The target is a DUF2007 domain-containing protein from Hyphomicrobiales, and the sequence used here may be just one domain of it.

Target sequence: MEIIARVPDATLARSLIVALRAYGFHPEDAQDGGLPGITDPIFGRGVPIRVPEEEAEDCRVLAAELLKEMQAR

The binder is a nanobody, numbered sequentially along its chain rather than by an antibody scheme.

Starting nanobody: QVQLVESGGGLVRPGGSLRLSCAASGSIDDFAIMGWYRQAPGKQRELVARIFIAGRTNYADSVKGRFTISRDNAKNAVYLQMNSLKPEDTAVYYCNAQDRRNLSLEYWGQGTQVTVSS

The predicted pose of the binder on its target:
């Protein structure tokens, strides 16, 4: 699994995951398995979006455009 | 304006092969997604195969193992190699592309007829 984006909130993360799944990709849910406080989005790290390594390059391209469209509103 | 131009359709016997080609003209931008859809008489248009800019592919279950999609990013072109053709593959095949900078912006070709018949 490879991180292809970090997004500022869980709602945006869920929207991106749904969109990537609609294109046939396999993003993980926004569970990173980290310790409390280490992976907390409040520290400004954002919610990581992970996909299989073989999907990563295409997902980065799609996520960049999808996030731009979702955040422009 | 972007125009998609298909070629390679025709009549072939069952078990035969065809290769479809589609090239974009007038394109300023790259496409995030290129692909092929088909529509048989009396049926809804369905996805056959699509290929993303970095090479990831999706295929309809009915064509897996028989069809291969590929793309040439430098030419903004997409190809569909169709092997082991069956009468069920008879349809009009449409080229499709989605703009890299605006995924809602789709382009369609006018279609090319593929007929698989004895």
């Amino acid at each position: 699994m490879e991180i292809i984006a970090r997004v500022p909130d869980a709602t945006l993360a869920r929207s991106l995951i749904v969109a990537l799944r609609a294109y046939g990709f396999h993003p993980e849910d926004a569970q990173d398995g980290g310790l409390p406080g280490i992976t907390d989005p409040i520290f400004g790290r954002g919610v990581p979006i992970r996909v299989p390594e073989e999907e990563a390059e295409d997902c980065r391209v799609l996520a960049a455009e999808l996030l731009k469209e979702m955040q422009a509103r | 304006q972007v125009q998609l131009v298909e070629s390679g359709g025709g009549l072939v016997r069952p078990g035969g092969s065809l290769r479809l080609s589609c090239a974009a003209s007038g394109s300023i931008d790259d496409f995030a997604i290129m692909g092929w859809y088909r529509q048989a008489p009396g049926k809804q248009r369905e996805l056959v195969a699509r290929i993303f800019i970095a090479g990831r592919t999706n295929y309809a279950d009915s064509v897996k193992g028989r069809f291969t999609i590929s793309r040439d990013n430098a030419k903004n072109a997409v190809y569909l190699q169709m092997n082991s053709l069956k009468p069920e593959d008879t349809a009009v095949y449409y080229c499709n592309a989605q703009d890299r900078r605006n995924l809602s912006l789709e382009y369609w070709g006018q279609g090319t007829q593929v007929t698989v018949s004895s």

The site on the target has three parts. A22 and Y23 end a helix and lead into a loop of G24, F25 and H26. Nearby lies an acidic helical stretch with E54, E55, E57 and D58. Further along, the hydrophobic V61, L62 and L66 sit beside E65 and E69. The nanobody covers the first two parts mainly with CDR2 and reaches the third with CDR3.

Nothing here has been measured, as both the structures and the outcomes are computed. Each variant is built on, and compared with, the best design so far, which I call the template. Mutations are always in the nanobody.

The first variant combines F52S, N58E and N102L. F52, in CDR2, lies against target Y23, F25, D58 and L62, while the two asparagines only graze target Y23 and E69, respectively. The modeled complex suggests that these mutations greatly loosen binding. The nanobody can no longer be placed reliably, so there are no new contacts to read. Losing such a well-surrounded ring is the obvious suspect, though the three changes cannot be separated.

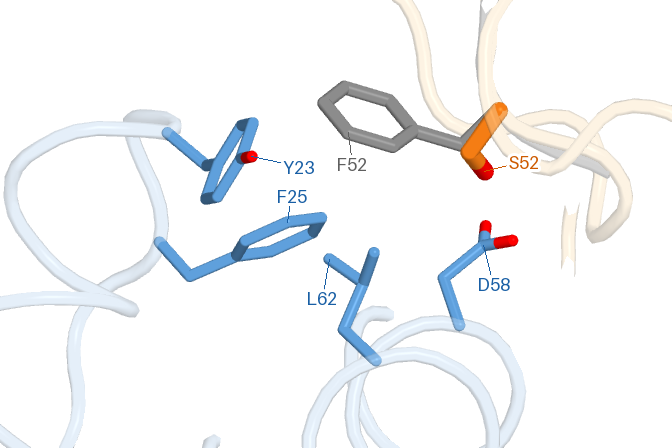
F52S overlaid on the template's pose beside target Y23, F25, D58 and L62, with the old side chain in gray, the new one in orange and target residues in blue. Throughout, dashed lines are the polar contacts of just the one model drawn; only those that persist from model to model count as bonds in the text.

F52Y alone adds a hydroxyl to the ring that touches those same four target residues. The interface is predicted to become weaker. The pose is uncertain, so I can only suggest that the hydroxyl is hard to accommodate with the neighbors it has in this template.

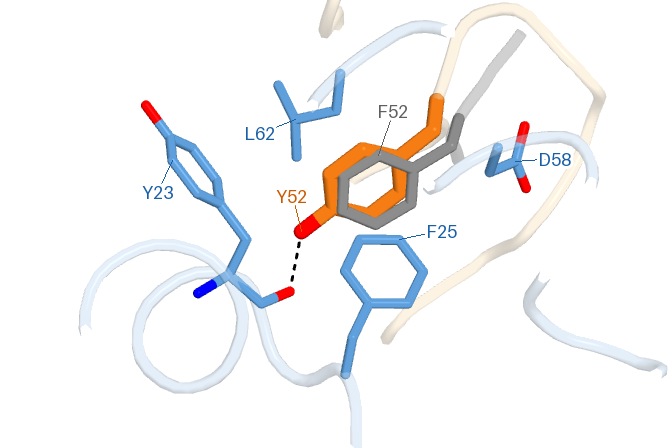
F52Y with target Y23, F25, D58 and L62.

Next come R50F, R101K and N102R. R50, in CDR2, rests on target Y23 and hydrogen bonds to its backbone, while the two CDR3 residues brush target E65 and E69. Relative to the template, the trio weakens the predicted association. No dependable pose emerges. Phenylalanine cannot make the arginine's hydrogen bond, which may be part of the cost.

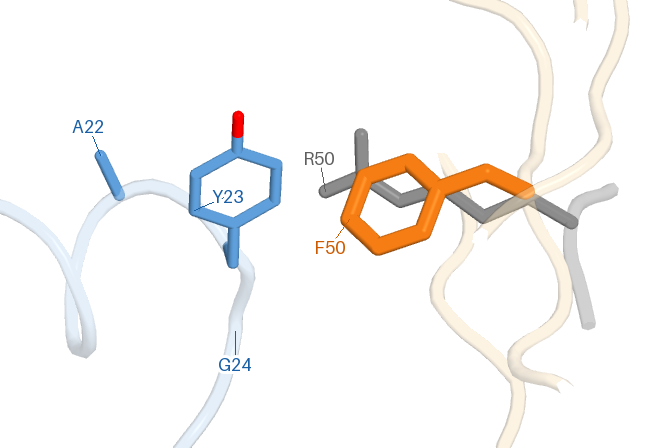
R50F with target A22, Y23 and G24.

F52W enlarges the ring lying among target Y23, F25, D58 and L62. Predicted affinity goes down. The model does not settle on a placement, but an indole may simply be too broad for this space.

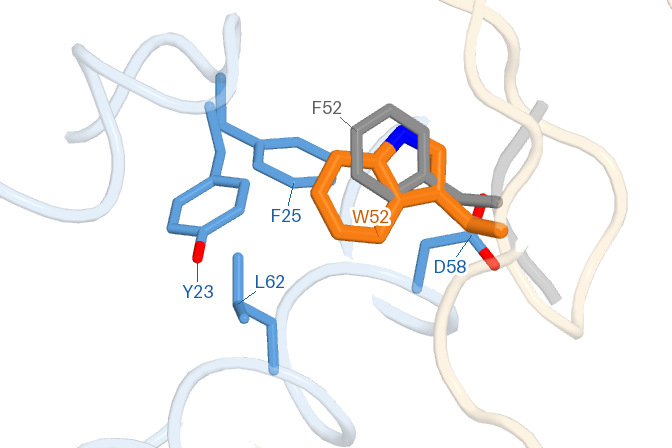
F52W with target Y23, F25, D58 and L62.

G55I puts a branched side chain on a CDR2 glycine that just reaches target D58. The computed effect on binding is unfavorable, and the docking is unclear. Glycine allows backbone angles that isoleucine resists, so the mutation may distort the turn whose backbone hydrogen bonds to that aspartate.

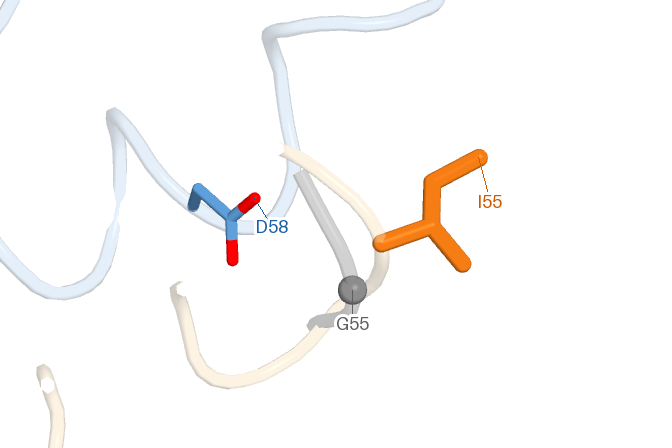
G55I with target D58.

Q98V replaces a CDR3 glutamine in marginal contact with target Y23. In the model, the interaction is reinforced, and this variant becomes the template. The valine makes no consistent contact with the target, so the contacts do not explain the gain. An indirect effect on the shape of CDR3 is possible.

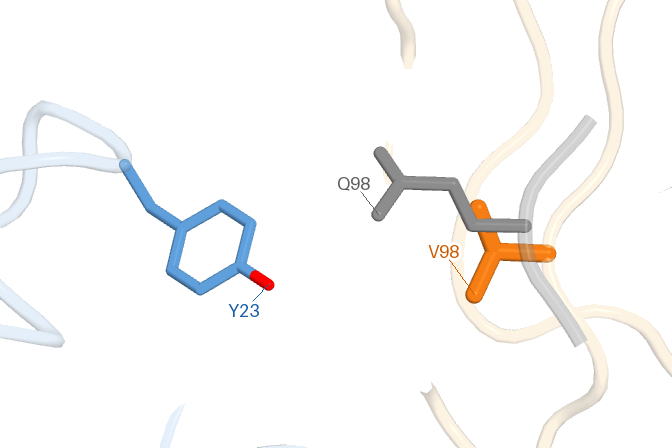
Q98V with target Y23.

R100G removes a CDR3 side chain that leans on target V61. The modeled complex suggests that this loosens binding. The glycine is left with only a faint contact to target E65. Arginine probably contributes through its aliphatic stem, and glycine may also leave the loop more flexible.

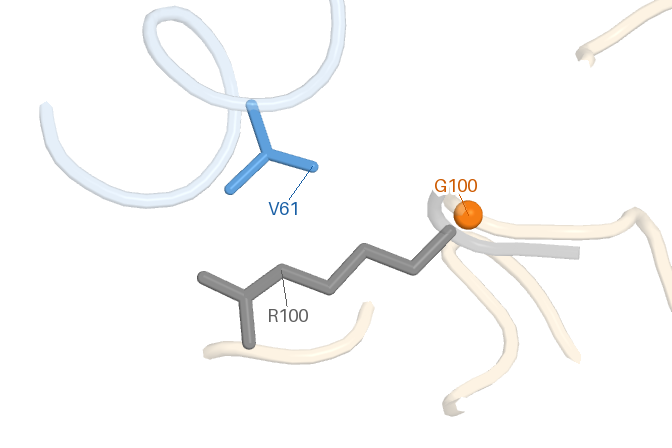
R100G with target V61.

R50N, I53L and N58Y all fall in or beside CDR2. In this template R50 lies on target Y23 and bonds to the backbone of A22. I53 touches target V61 and bonds through its backbone to target D58, and the nanobody's N58 skims target Y23 and G24. The interface is expected to become much weaker, with no trustworthy pose. Asparagine may be too short to do the arginine's job, but any of the three could contribute.

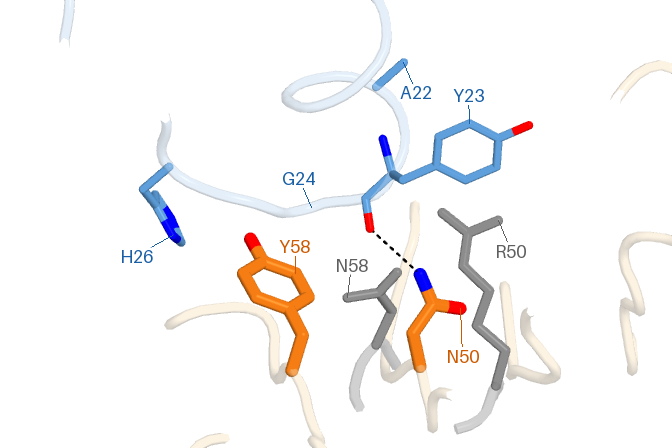
R50N and N58Y with target A22, Y23, G24 and H26.

R50Y changes only the arginine that contacts target A22 and Y23. Relative to the template, it sharply weakens the predicted association, and the placement is again unreliable. This isolates position 50 as sensitive. Taken with the phenylalanine and asparagine variants, it suggests that the target backbone here is best served by a long, flexible hydrogen bond donor.

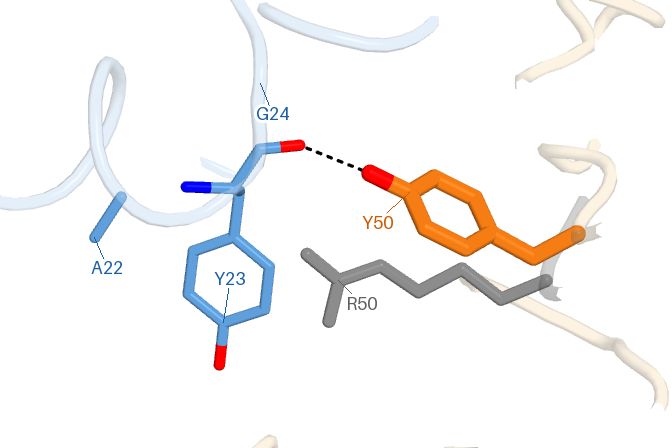
R50Y with target A22, Y23 and G24.

F52T, I53K and R100W together replace the ring beside target Y23 and F25 and two side chains that touch target V61. Predicted affinity drops steeply, and no clear binding mode remains. As with serine, a small residue at 52 would leave hydrophobic surface uncovered, although its share of the loss is unknown.

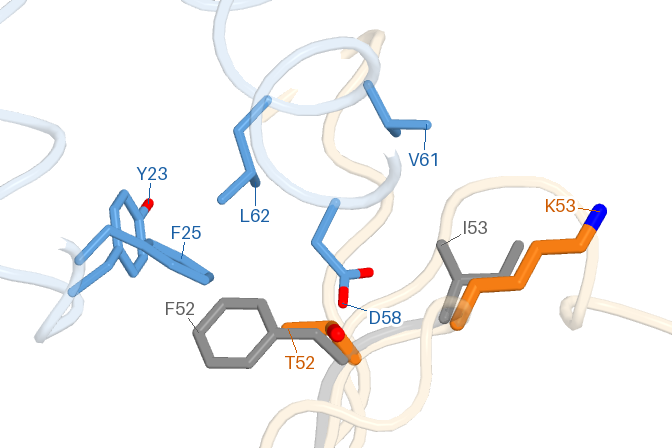
F52T and I53K overlaid on the template's pose, with target Y23, F25, D58, V61 and L62.

R56Y alters a CDR2 arginine that lies along target F25, E54, E55 and D58, with a salt bridge to E55 and a backbone hydrogen bond to D58. The computed effect on binding is favorable, and Y56 is carried forward. The tyrosine gives up the salt bridge and the E54 contact but keeps the rest, and it hydrogen bonds to both target E55 and the backbone of G24. A ring that sits against target F25 while linking loop and helix seems to be worth more than the charge.

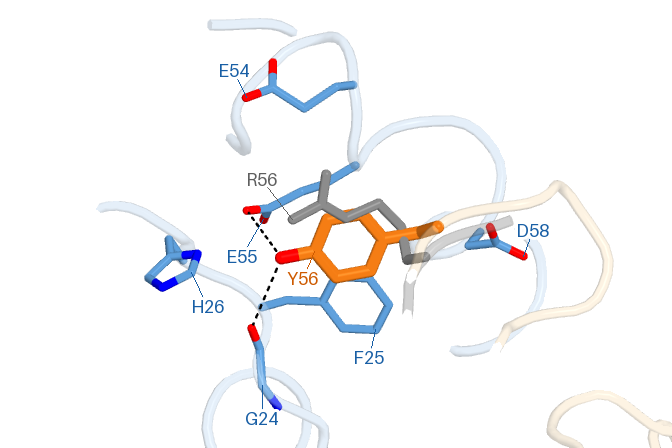
R56Y with target G24, F25, H26, E54, E55 and D58.

The next variant brings together A32L, F52Y and I53K. A32, in CDR1, hardly reaches target L62, F52 still touches target Y23, F25, D58 and L62, and I53 rests on target V61. With these mutations the modeled interaction is reinforced, giving a new template.

L32 now covers target V61 and L62. Y52 leaves L62, stays against F25 and D58, and hydrogen bonds to the backbone of target Y23. K53 loses the V61 contact but keeps its backbone bond to target D58. Elsewhere, the nanobody's N58 gains contact and a backbone-directed hydrogen bond with target G24, while its A54 no longer presses against target D58. Since F52Y was unfavorable alone in the starting design, context evidently matters. Perhaps the leucine takes over the hydrophobic patch and frees the tyrosine to face the loop, but no single mutation can be credited.

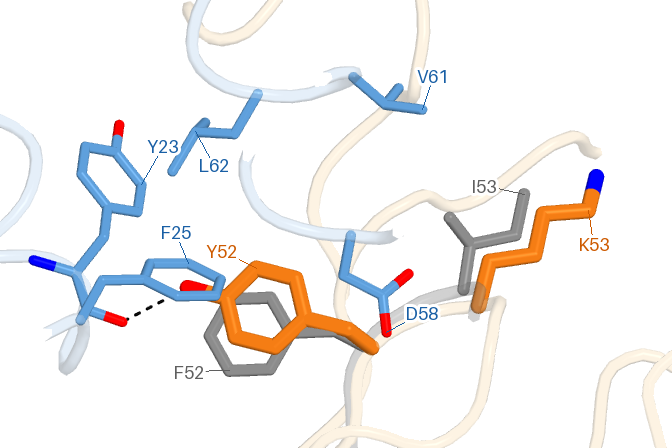
F52Y and I53K with target Y23, F25, D58, V61 and L62.

I33N, K53I and V98E follow. I33, in CDR1, sits against target Y23, K53 bonds to target D58 through its backbone, and V98 has no regular partner. The modeled complex suggests much looser binding, with no well-defined pose. Isoleucine at 53 was tolerated in earlier templates, so I lean toward the two polar replacements near target Y23 as the cause, though neither is tested alone.

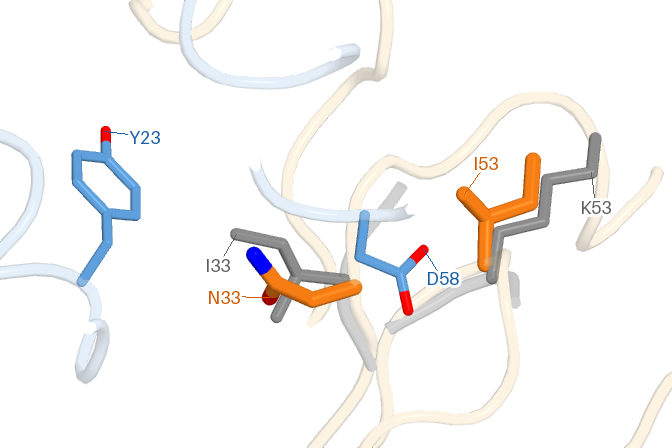
K53I and I33N overlaid on the template's pose, with target Y23 and D58.

L103R changes the CDR3 leucine nestled among target L62, E65, L66 and E69. The interface is predicted to become far weaker. The arginine does form a salt bridge with target E69, and it touches and hydrogen bonds to Y23, but it abandons L62, E65 and L66. The new polar contacts apparently cannot repay the lost hydrophobic burial.

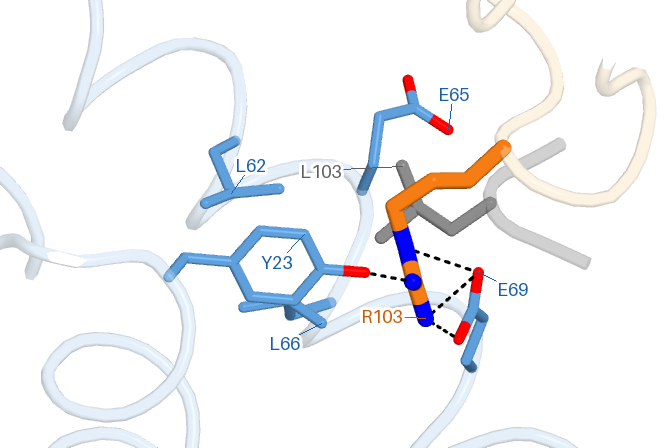
L103R with target Y23, L62, E65, L66 and E69.

Y52H is combined with N102R and S104Y. Y52 bonds to the backbone of target Y23 and lies against F25 and D58, while the two CDR3 residues sit at the fringe near target E69. Relative to the template, the set greatly weakens the predicted association and leaves the pose unresolved. Histidine may lack the tyrosine's reach, or the bulkier CDR3 residues may crowd their loop.

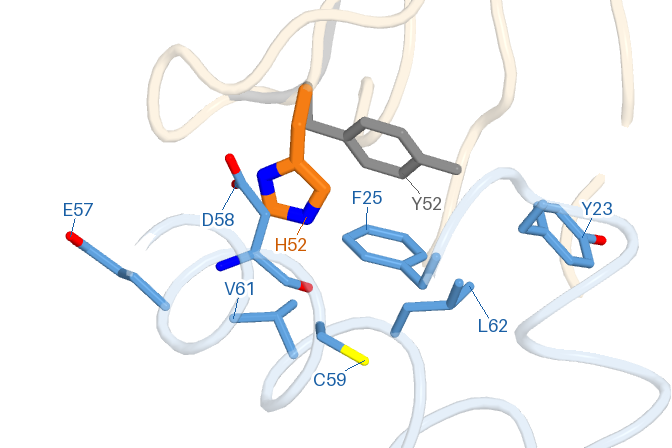
Y52H overlaid on the template's pose, with target residues including Y23, F25, D58 and L62.

R101S shortens a CDR3 arginine that only brushes target E65. Predicted affinity holds roughly steady, and the template is retained. Serine makes the same light contact, so this charge probably contributes little despite the nearby glutamate.

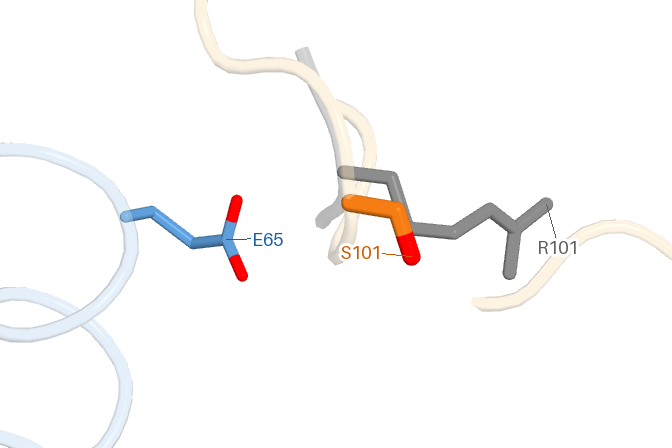
R101S with target E65.

The best design overall carries A32L, F52Y, I53K, R56Y and Q98V. It is predicted to bind far better than the starting nanobody, although its modeled interface is only moderately confident.

Final nanobody: QVQLVESGGGLVRPGGSLRLSCAASGSIDDFLIMGWYRQAPGKQRELVARIYKAGYTNYADSVKGRFTISRDNAKNAVYLQMNSLKPEDTAVYYCNAVDRRNLSLEYWGQGTQVTVSS

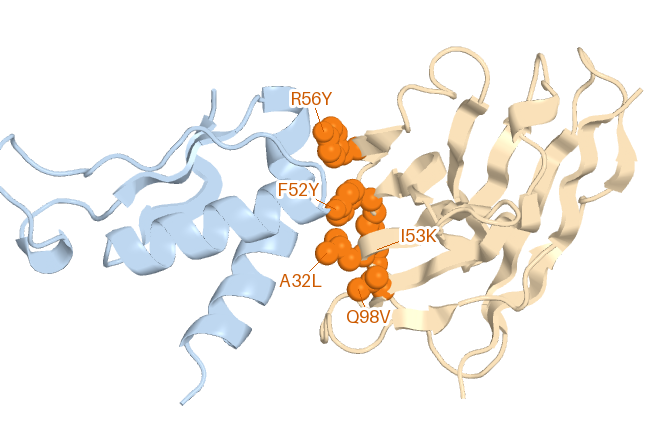
The final complex, with the target in pale blue, the nanobody in pale orange and the side chains that differ from the start as orange spheres.

The predictions favor a binder whose CDR2 holds target D58 through the backbone of positions 53 to 56, with glycine kept at 55. They favor hydrogen bond donors facing the backbone of target Y23 and G24, supplied here by R50, Y52, Y56 and N58. Position 52 appears to want a six-membered aromatic ring, with tyrosine favored only in the later template alongside L32 and K53. The target's hydrophobic surface is best met by nonpolar side chains, with I33 on Y23, L32 on V61 and L62, and L103 on L62 and L66, helped by the stem of R100 on V61. Valine is preferred to glutamine at 98 for reasons that remain unclear, and 101 tolerates serine.

The predictions argue against replacing R50, shrinking or enlarging the ring at 52, or stripping the side chain from 100. They also caution against trading hydrophobic contact for charge just because the site is acidic, since both 56 and 103 fare better in the models with an uncharged side chain than with a salt-bridging arginine.